# Variants of a minibinder against a family 13 glycoside hydrolase

The target was a glycoside hydrolase family 13 sequence from Verrucomicrobiota.

Target sequence: MNFDVKGYSPLKKKGYELVVKPVNFICIAPQAKQVSLVGDFNGWNPEANPMQRRPDGAWMTTVELKHGHHRYLFLVDGQPQLDPRAQGVARNEKNERVSLVSVS

Starting binder: QNYRRLTRKELEEFAKVVMRELKKEGPKNYPKTLNEMYDYVDYQLEEYDIEISIKDSDLYEDLVDQVEELQKKDLANQ

Backbone model:
């Protein structure tokens, strides 16, 4: 009991249960030249998850995310934008609004 | 009432439960980043079979903020 309970804390067992699910992100920005996805899952790195433009003007990408809550934004030509289709809203460390998705 | 949302008061109480569980880990194992805090809160919500609707993301954010504040107070009393 003692060992098993302590041994399964996510703080000590980083990445245990690598159950990830593909999550589709869609950004409608037909006038944009570049769109990327930034979030907690990629260190808010503007270059880590570029999105691909479809003929209809939507930008899409798929990211495998673990169970839990994830914060993100779209960078539309370098400018941060909330996802208007986001399930929820959260805050970053600067208390600025970001989009929130829940992965069950 | 088959399904019941947690009230803000119940979330405040749960934040104390989360902090109590975190104290068992010891200060050296406290979350050091916001992402780690989110992960720990998500873990404890799952362990206690508590679901916060994504429509109530402000309540989820309040829970995270309260645990962070309790952690800061605990560290300040070291």
């Amino acid at each position: 009991m003692n060992f098993d309970v302590k041994g399964y804390s996510p703080l000590k067992k980083k990445g245990y249960e690598l159950v990830v699910k593909p999550v589709n992100f869609i950004c409608i920005a037909p006038q944009a030249k570049q769109v990327s996805l930034v979030g907690d899952f990629n260190g808010w790195n503007p270059e880590a998850n570029p999105m691909q433009r479809r003929p209809d003007g939507a930008w899409m990408t798929t990211v495998e995310l673990k169970h839990g809550h994830h914060r993100y934004l779209f960078l539309v030509d370098g400018q941060p934008q909330l996802d208007p289709r986001a399930q929820g809203v959260a805050r970053n460390e600067k208390n600025e609004r970001v989009s929130l998705v829940s992965v069950s | 009432q088959n399904y019941r949302r947690l009230t803000r008061k119940e979330l405040e109480e749960f934040a104390k439960v989360v902090m109590r569980e975190l104290k068992k880990e010891g200060p050296k194992n406290y979350p050091k980043t916001l992402n780690e805090m989110y992960d720990y809160v998500d873990y404890q919500l799952e362990e206690y079979d508590i679901e916060i609707s994504i429509k109530d993301s402000d309540l989820y954010e309040d829970l995270v903020d309260q645990v962070e504040e309790l952690q800061k107070k605990d560290l300040a009393n070291q």

All structures and binding effects described here were predicted by computation, and none was measured.

## 1. L34Y+E61Q

In the starting binder, L34 on helix 2 lay against target R71 and E93, and E61 on helix 3 against target A90. The variant was predicted to engage the target less strongly than the start, which remained the current lead. It could not be placed reliably, and either the bulkier ring or the lost charge may have been responsible.

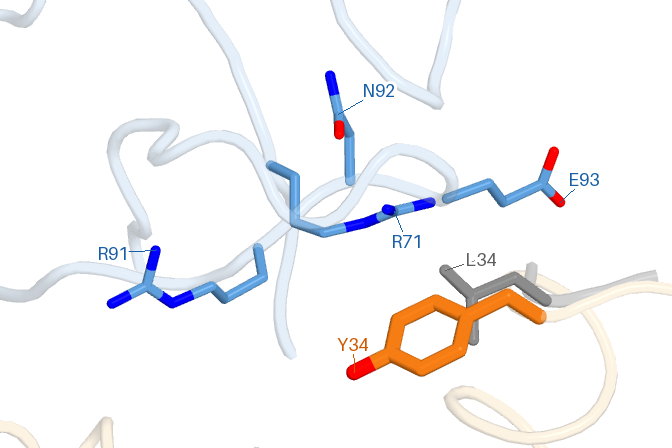
L34Y on the earlier pose, with the old side chain gray, the new one orange, and target R71, R91, N92 and E93 blue. These views use one predicted model apiece and draw its polar contacts as dashes; some don't hold up in repeat predictions, and the text doesn't count them.

## 2. D42S+S57L

Binder D42 touched target G68 and hydrogen-bonded to both the backbone and side chain of H69, while binder S57 bonded to the backbone of target V89. Predicted affinity fell relative to the current lead. No dependable pose emerged, perhaps because serine has less reach than aspartate and leucine's side chain cannot hydrogen-bond.

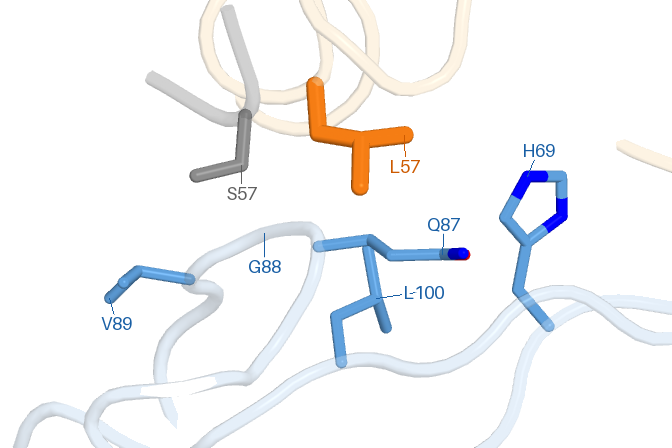
S57L beside target Q87, G88 and V89.

## 3. D42M

This edit replaced only the aspartate that held target H69. The modelled strength of binding shrank, and the binder's position became uncertain. Methionine is a poor substitute for a carboxylate as an acceptor, so the hydrogen bonds to H69 probably mattered.

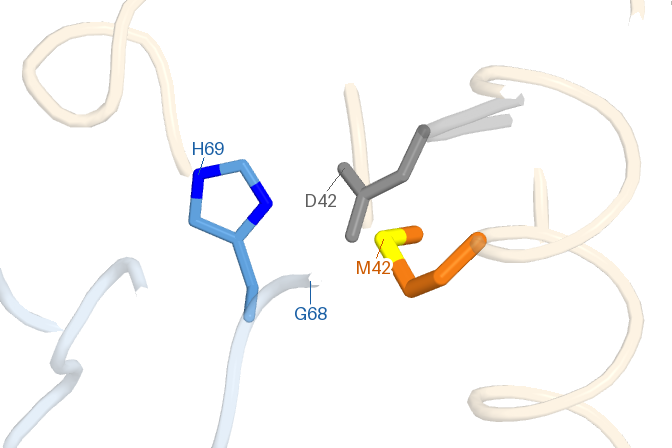
D42M beside target G68 and H69.

## 4. E46N+Y60T

Binder E46 only grazed target H67, whereas binder Y60 rested on target H69. The prediction was a regression from the current lead, with no well-defined complex. Losing the aromatic ring beside H69 was a plausible cause, though E46N could have contributed.

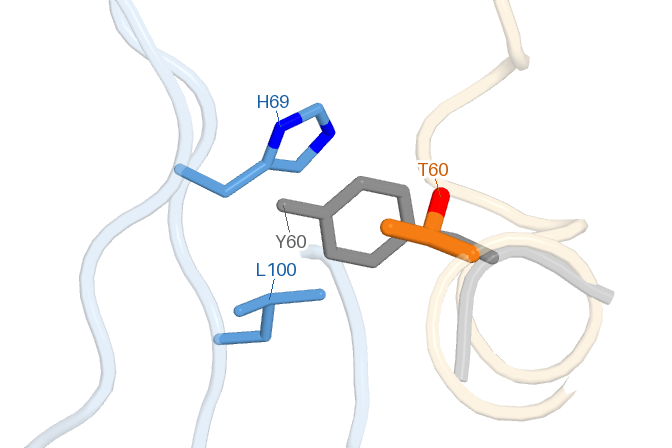
Y60T on the earlier pose, near target H69 and L100.

## 5. N29R+N35F

Binder N29, in a loop, brushed target L11 and K12; binder N35 touched target D40 and hydrogen-bonded to R71. Together the edits worsened computed binding and left the pose unresolved. Phenylalanine may have been ill suited to a site between charged residues, but its effect was not isolated.

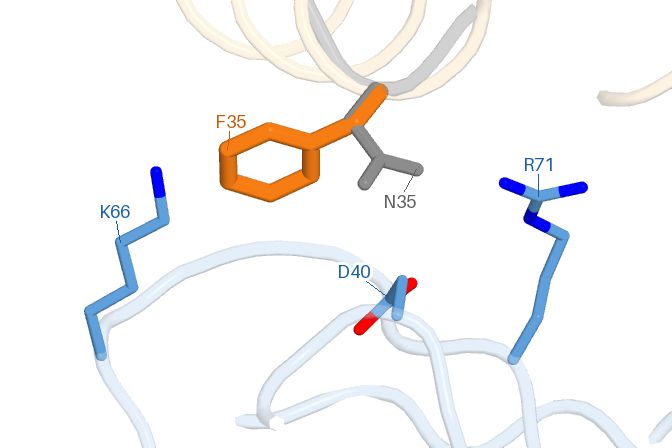
N35F on the earlier pose, among target D40, K66 and R71.

## 6. N35D+Y60F

These edits charged the binder asparagine bonded to target R71 and removed the hydroxyl from the tyrosine on target H69. The variant was predicted to engage the target far more strongly and became the current lead.

In a shifted pose, D35 formed a salt bridge with target R71 and a hydrogen bond to W44, despite the like charge of target D40 nearby. F60 stayed on H69. Binder L34 gained a backbone hydrogen bond to target E93 and binder I54 reached target V101, while binder E25 lost its salt bridge to target K12. The new charge pair was an attractive explanation, but neither edit was tested alone.

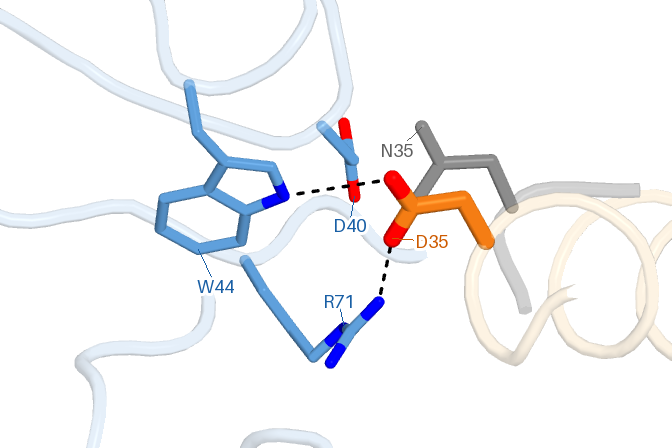
N35D with target D40, W44 and R71.

## 7. D35N+D42Y

One edit restored asparagine opposite target R71 and W44, and the other replaced the aspartate bonded to target H69. Predicted affinity fell steeply relative to the current lead. There was no trustworthy pose, consistent with two polar anchors being weakened at once.

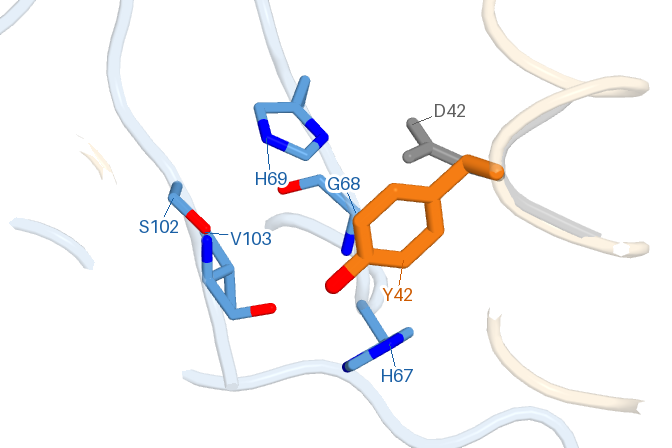
D42Y on the earlier pose, near target H67, G68 and H69.

## 8. E46D+I50L

Binder E46 had only marginal contact with target H67, and I50, in a binder loop, had no consistent partner. The modelled strength of binding grew, making this variant the current lead. The binder moved, bringing D46 against target Y16 and both L50 and L6 against target F3. Better burial of that phenylalanine may have helped, although either edit could have driven the movement.

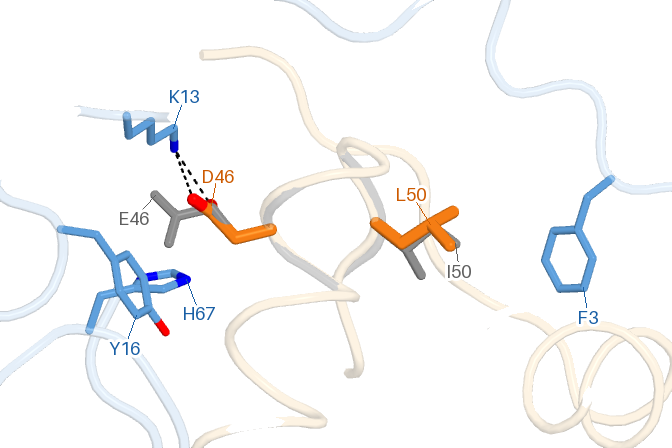
E46D+I50L, with the old binder laid onto the new pose, near target F3, Y16 and H67.

## 9. Y38D

Y38, on binder helix 2, lay against target R71. Aspartate here was predicted to be a large regression from the current lead, and the complex could not be reliably modelled. The arginine probably needed a broad surface to lie on at this spot, which a short side chain could not supply even with the opposite charge.

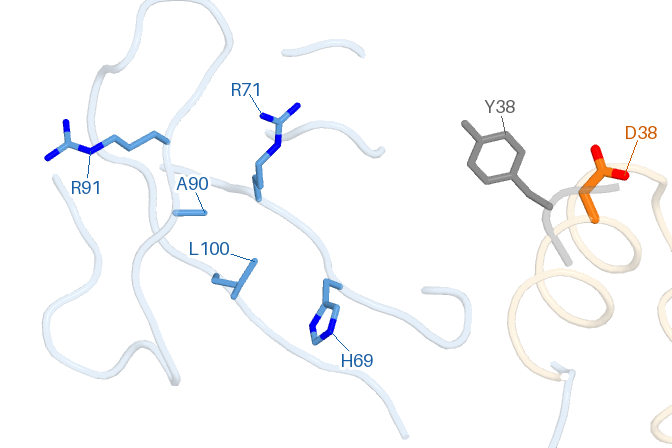
Y38D near target H69, R71 and L100.

## 10. L34D+E61W

Binder L34 sat against target R71, N92 and E93. Binder E61 touched target A90 and by now hydrogen-bonded to the backbone of R91. The pair greatly worsened computed binding, leaving no convincing placement. Aspartate may have sacrificed nonpolar packing, and tryptophan may have crowded the target strand.

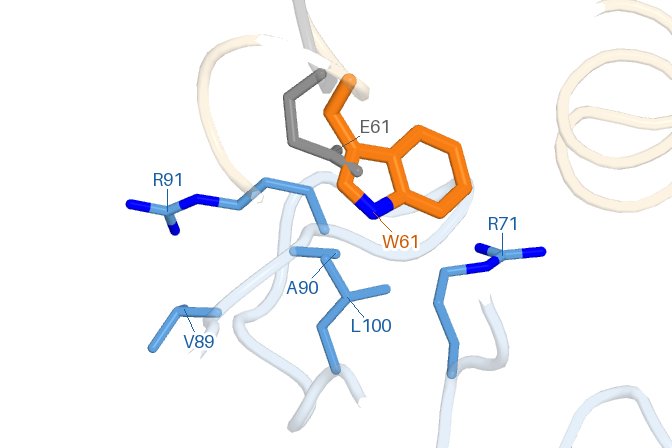
E61W on the earlier pose, beside target V89, A90 and R91.

## 11. T33H

T33, in the loop before binder helix 2, skimmed target E93. The variant was predicted to engage the target less strongly than the current lead did. Histidine found no lasting partner, and so small a change in contacts did not explain the loss.

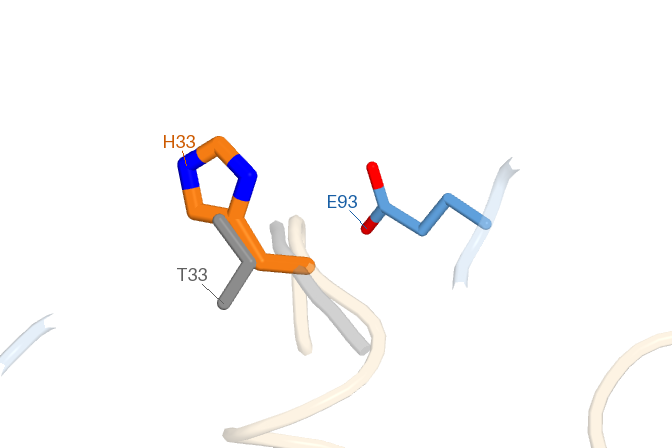
T33H near target E93.

## 12. L34K+E61Y

These edits replaced the binder leucine against target R71, N92 and E93 and the glutamate beside target A90 and R91. Predicted affinity dropped far below that of the current lead, with no clear pose. Lysine could have been repelled by R71, but acidic and aromatic replacements had also fared poorly. Loss of leucine's fit, or of the E61 replaced alongside it each time, was a likelier common cause.

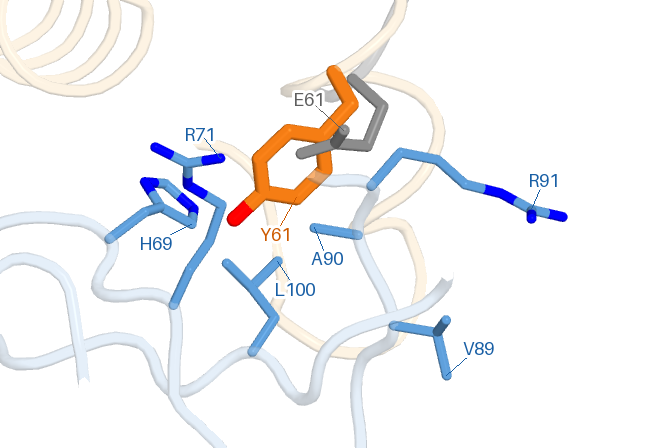
E61Y on the earlier pose, near target R71, A90 and R91.

## 13. I52A

Binder loop residue I52 made only glancing contact with target H69. With alanine there, the modelled strength of binding shrank. A52 had no stable contact, and the pose shifted: binder E51 and K55 picked up target H67 and S104, respectively, but binder Y48 left target V5 and binder I54 left target Q87 and L100. The isoleucine may have served to hold its own loop in shape.

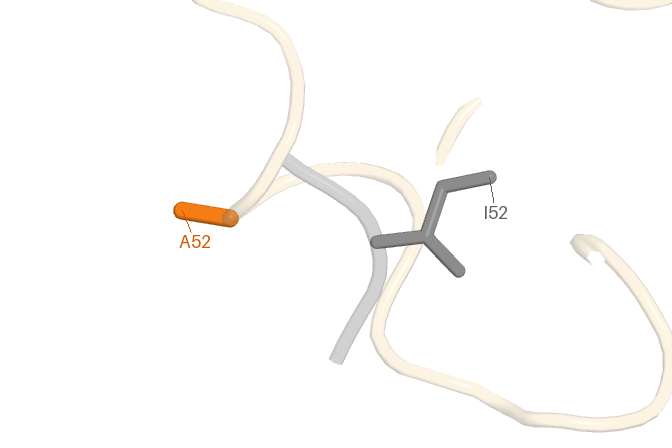
I52A, with the old binder laid onto the new pose and no target residue close enough to draw.

## 14. L6M+E13D

Binder L6 and E13 both leaned on target F3. The prediction was a step back from the current lead. Neither new side chain kept a regular contact, and as the pose moved, binder Y48 lost target V5. Binder D46 bonded to target H67, and binder D65 and E68 formed salt bridges with target R91, but these apparently did not make up for the packing lost near the target's N-terminus.

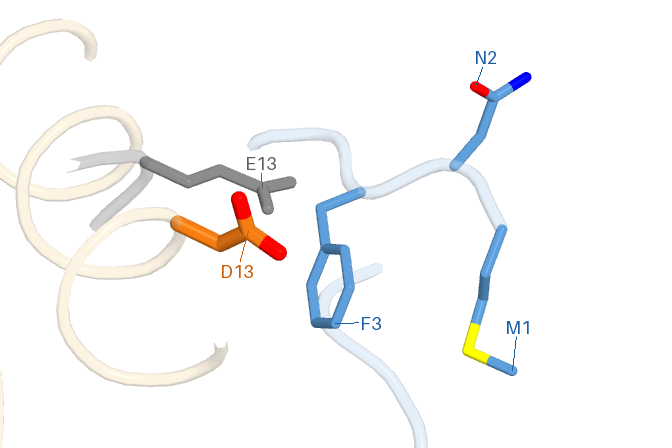
E13D near target M1, N2 and F3.

## 15. I54A

I54, in the loop before binder helix 3, contacted target Q87, G88, L100, V101 and S102. Trimming it improved computed binding, and the variant became the current lead.

A54 kept those partners except G88 and added a backbone hydrogen bond to S102. The backbone of binder I52 bonded to target H69, binder S57 settled on target G88, and binder D65 formed a salt bridge with target R91. The smaller side chain probably let the loop's main chain approach the target strands.

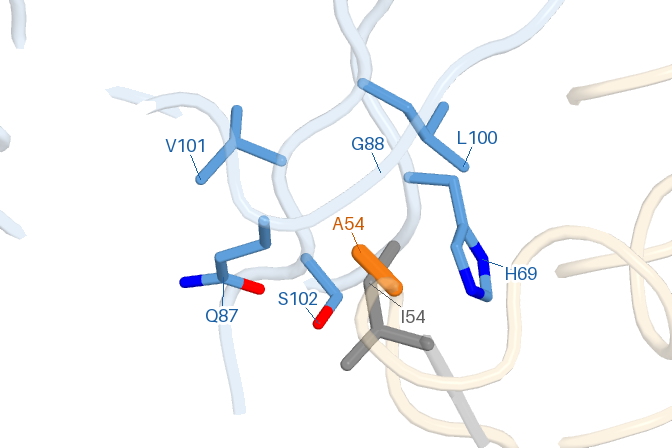
I54A among target Q87, L100, V101 and S102.

## 16. L34Y+D42E

Binder L34 now nestled against target R71, R91, N92 and E93, and binder D42 still held target H69. The variant was predicted to engage the target far less strongly than the current lead did, and it had no reliable pose. Glutamate kept the charge, so its extra length, the tyrosine's bulk or both may have spoiled the fit.

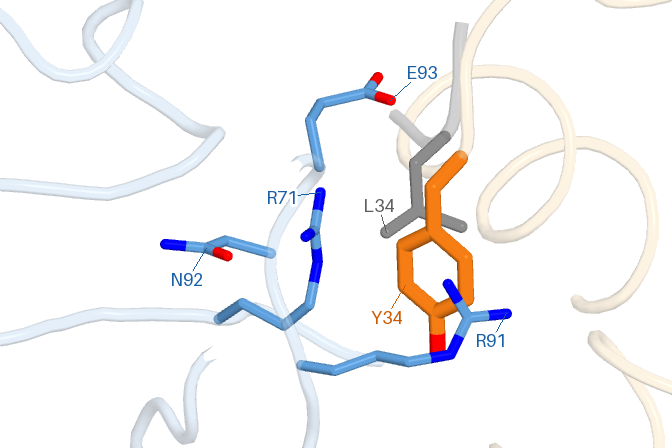
L34Y on the earlier pose, against target R71, R91, N92 and E93.

## What the predictions favor

The best design was variant 15, carrying N35D+E46D+I50L+I54A+Y60F. Its predicted binding was far better than that of the start, and its interface was modelled with confidence.

Final binder: QNYRRLTRKELEEFAKVVMRELKKEGPKNYPKTLDEMYDYVDYQLDEYDLEISAKDSDLFEDLVDQVEELQKKDLANQ

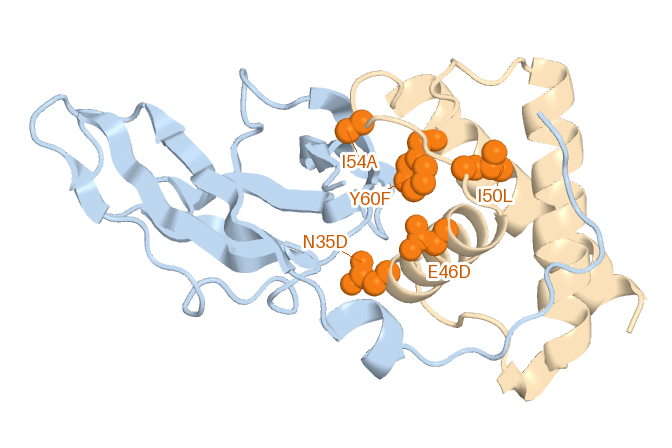
The final complex, with the target pale blue, the binder pale orange and side chains that differ from the start as orange spheres.

The predictions favored a binder built around target H69 and R71. At H69, that meant aspartate at binder position 42 for hydrogen bonding and probably an aromatic ring at 60. Around R71, it meant tyrosine at 38 and, on the evidence of paired edits, leucine at 34 and aspartate at 35.

Along the target strands, the preferred binder had a small residue at 54, allowing a backbone bond to target S102, but kept the larger isoleucine at 52. It also retained S57 against the backbone of target V89, E61 on target A90, and D65 and E68 opposite target R91. Nonpolar cover for target F3, supplied in the end by binder F14 and L50, appeared useful too.

The single edits to avoid were D42M, Y38D, T33H and I52A, and every pair that replaced binder L34 or E61 was also disfavored. Against this target, a complementary charge seemed to help only where the side chain also fitted.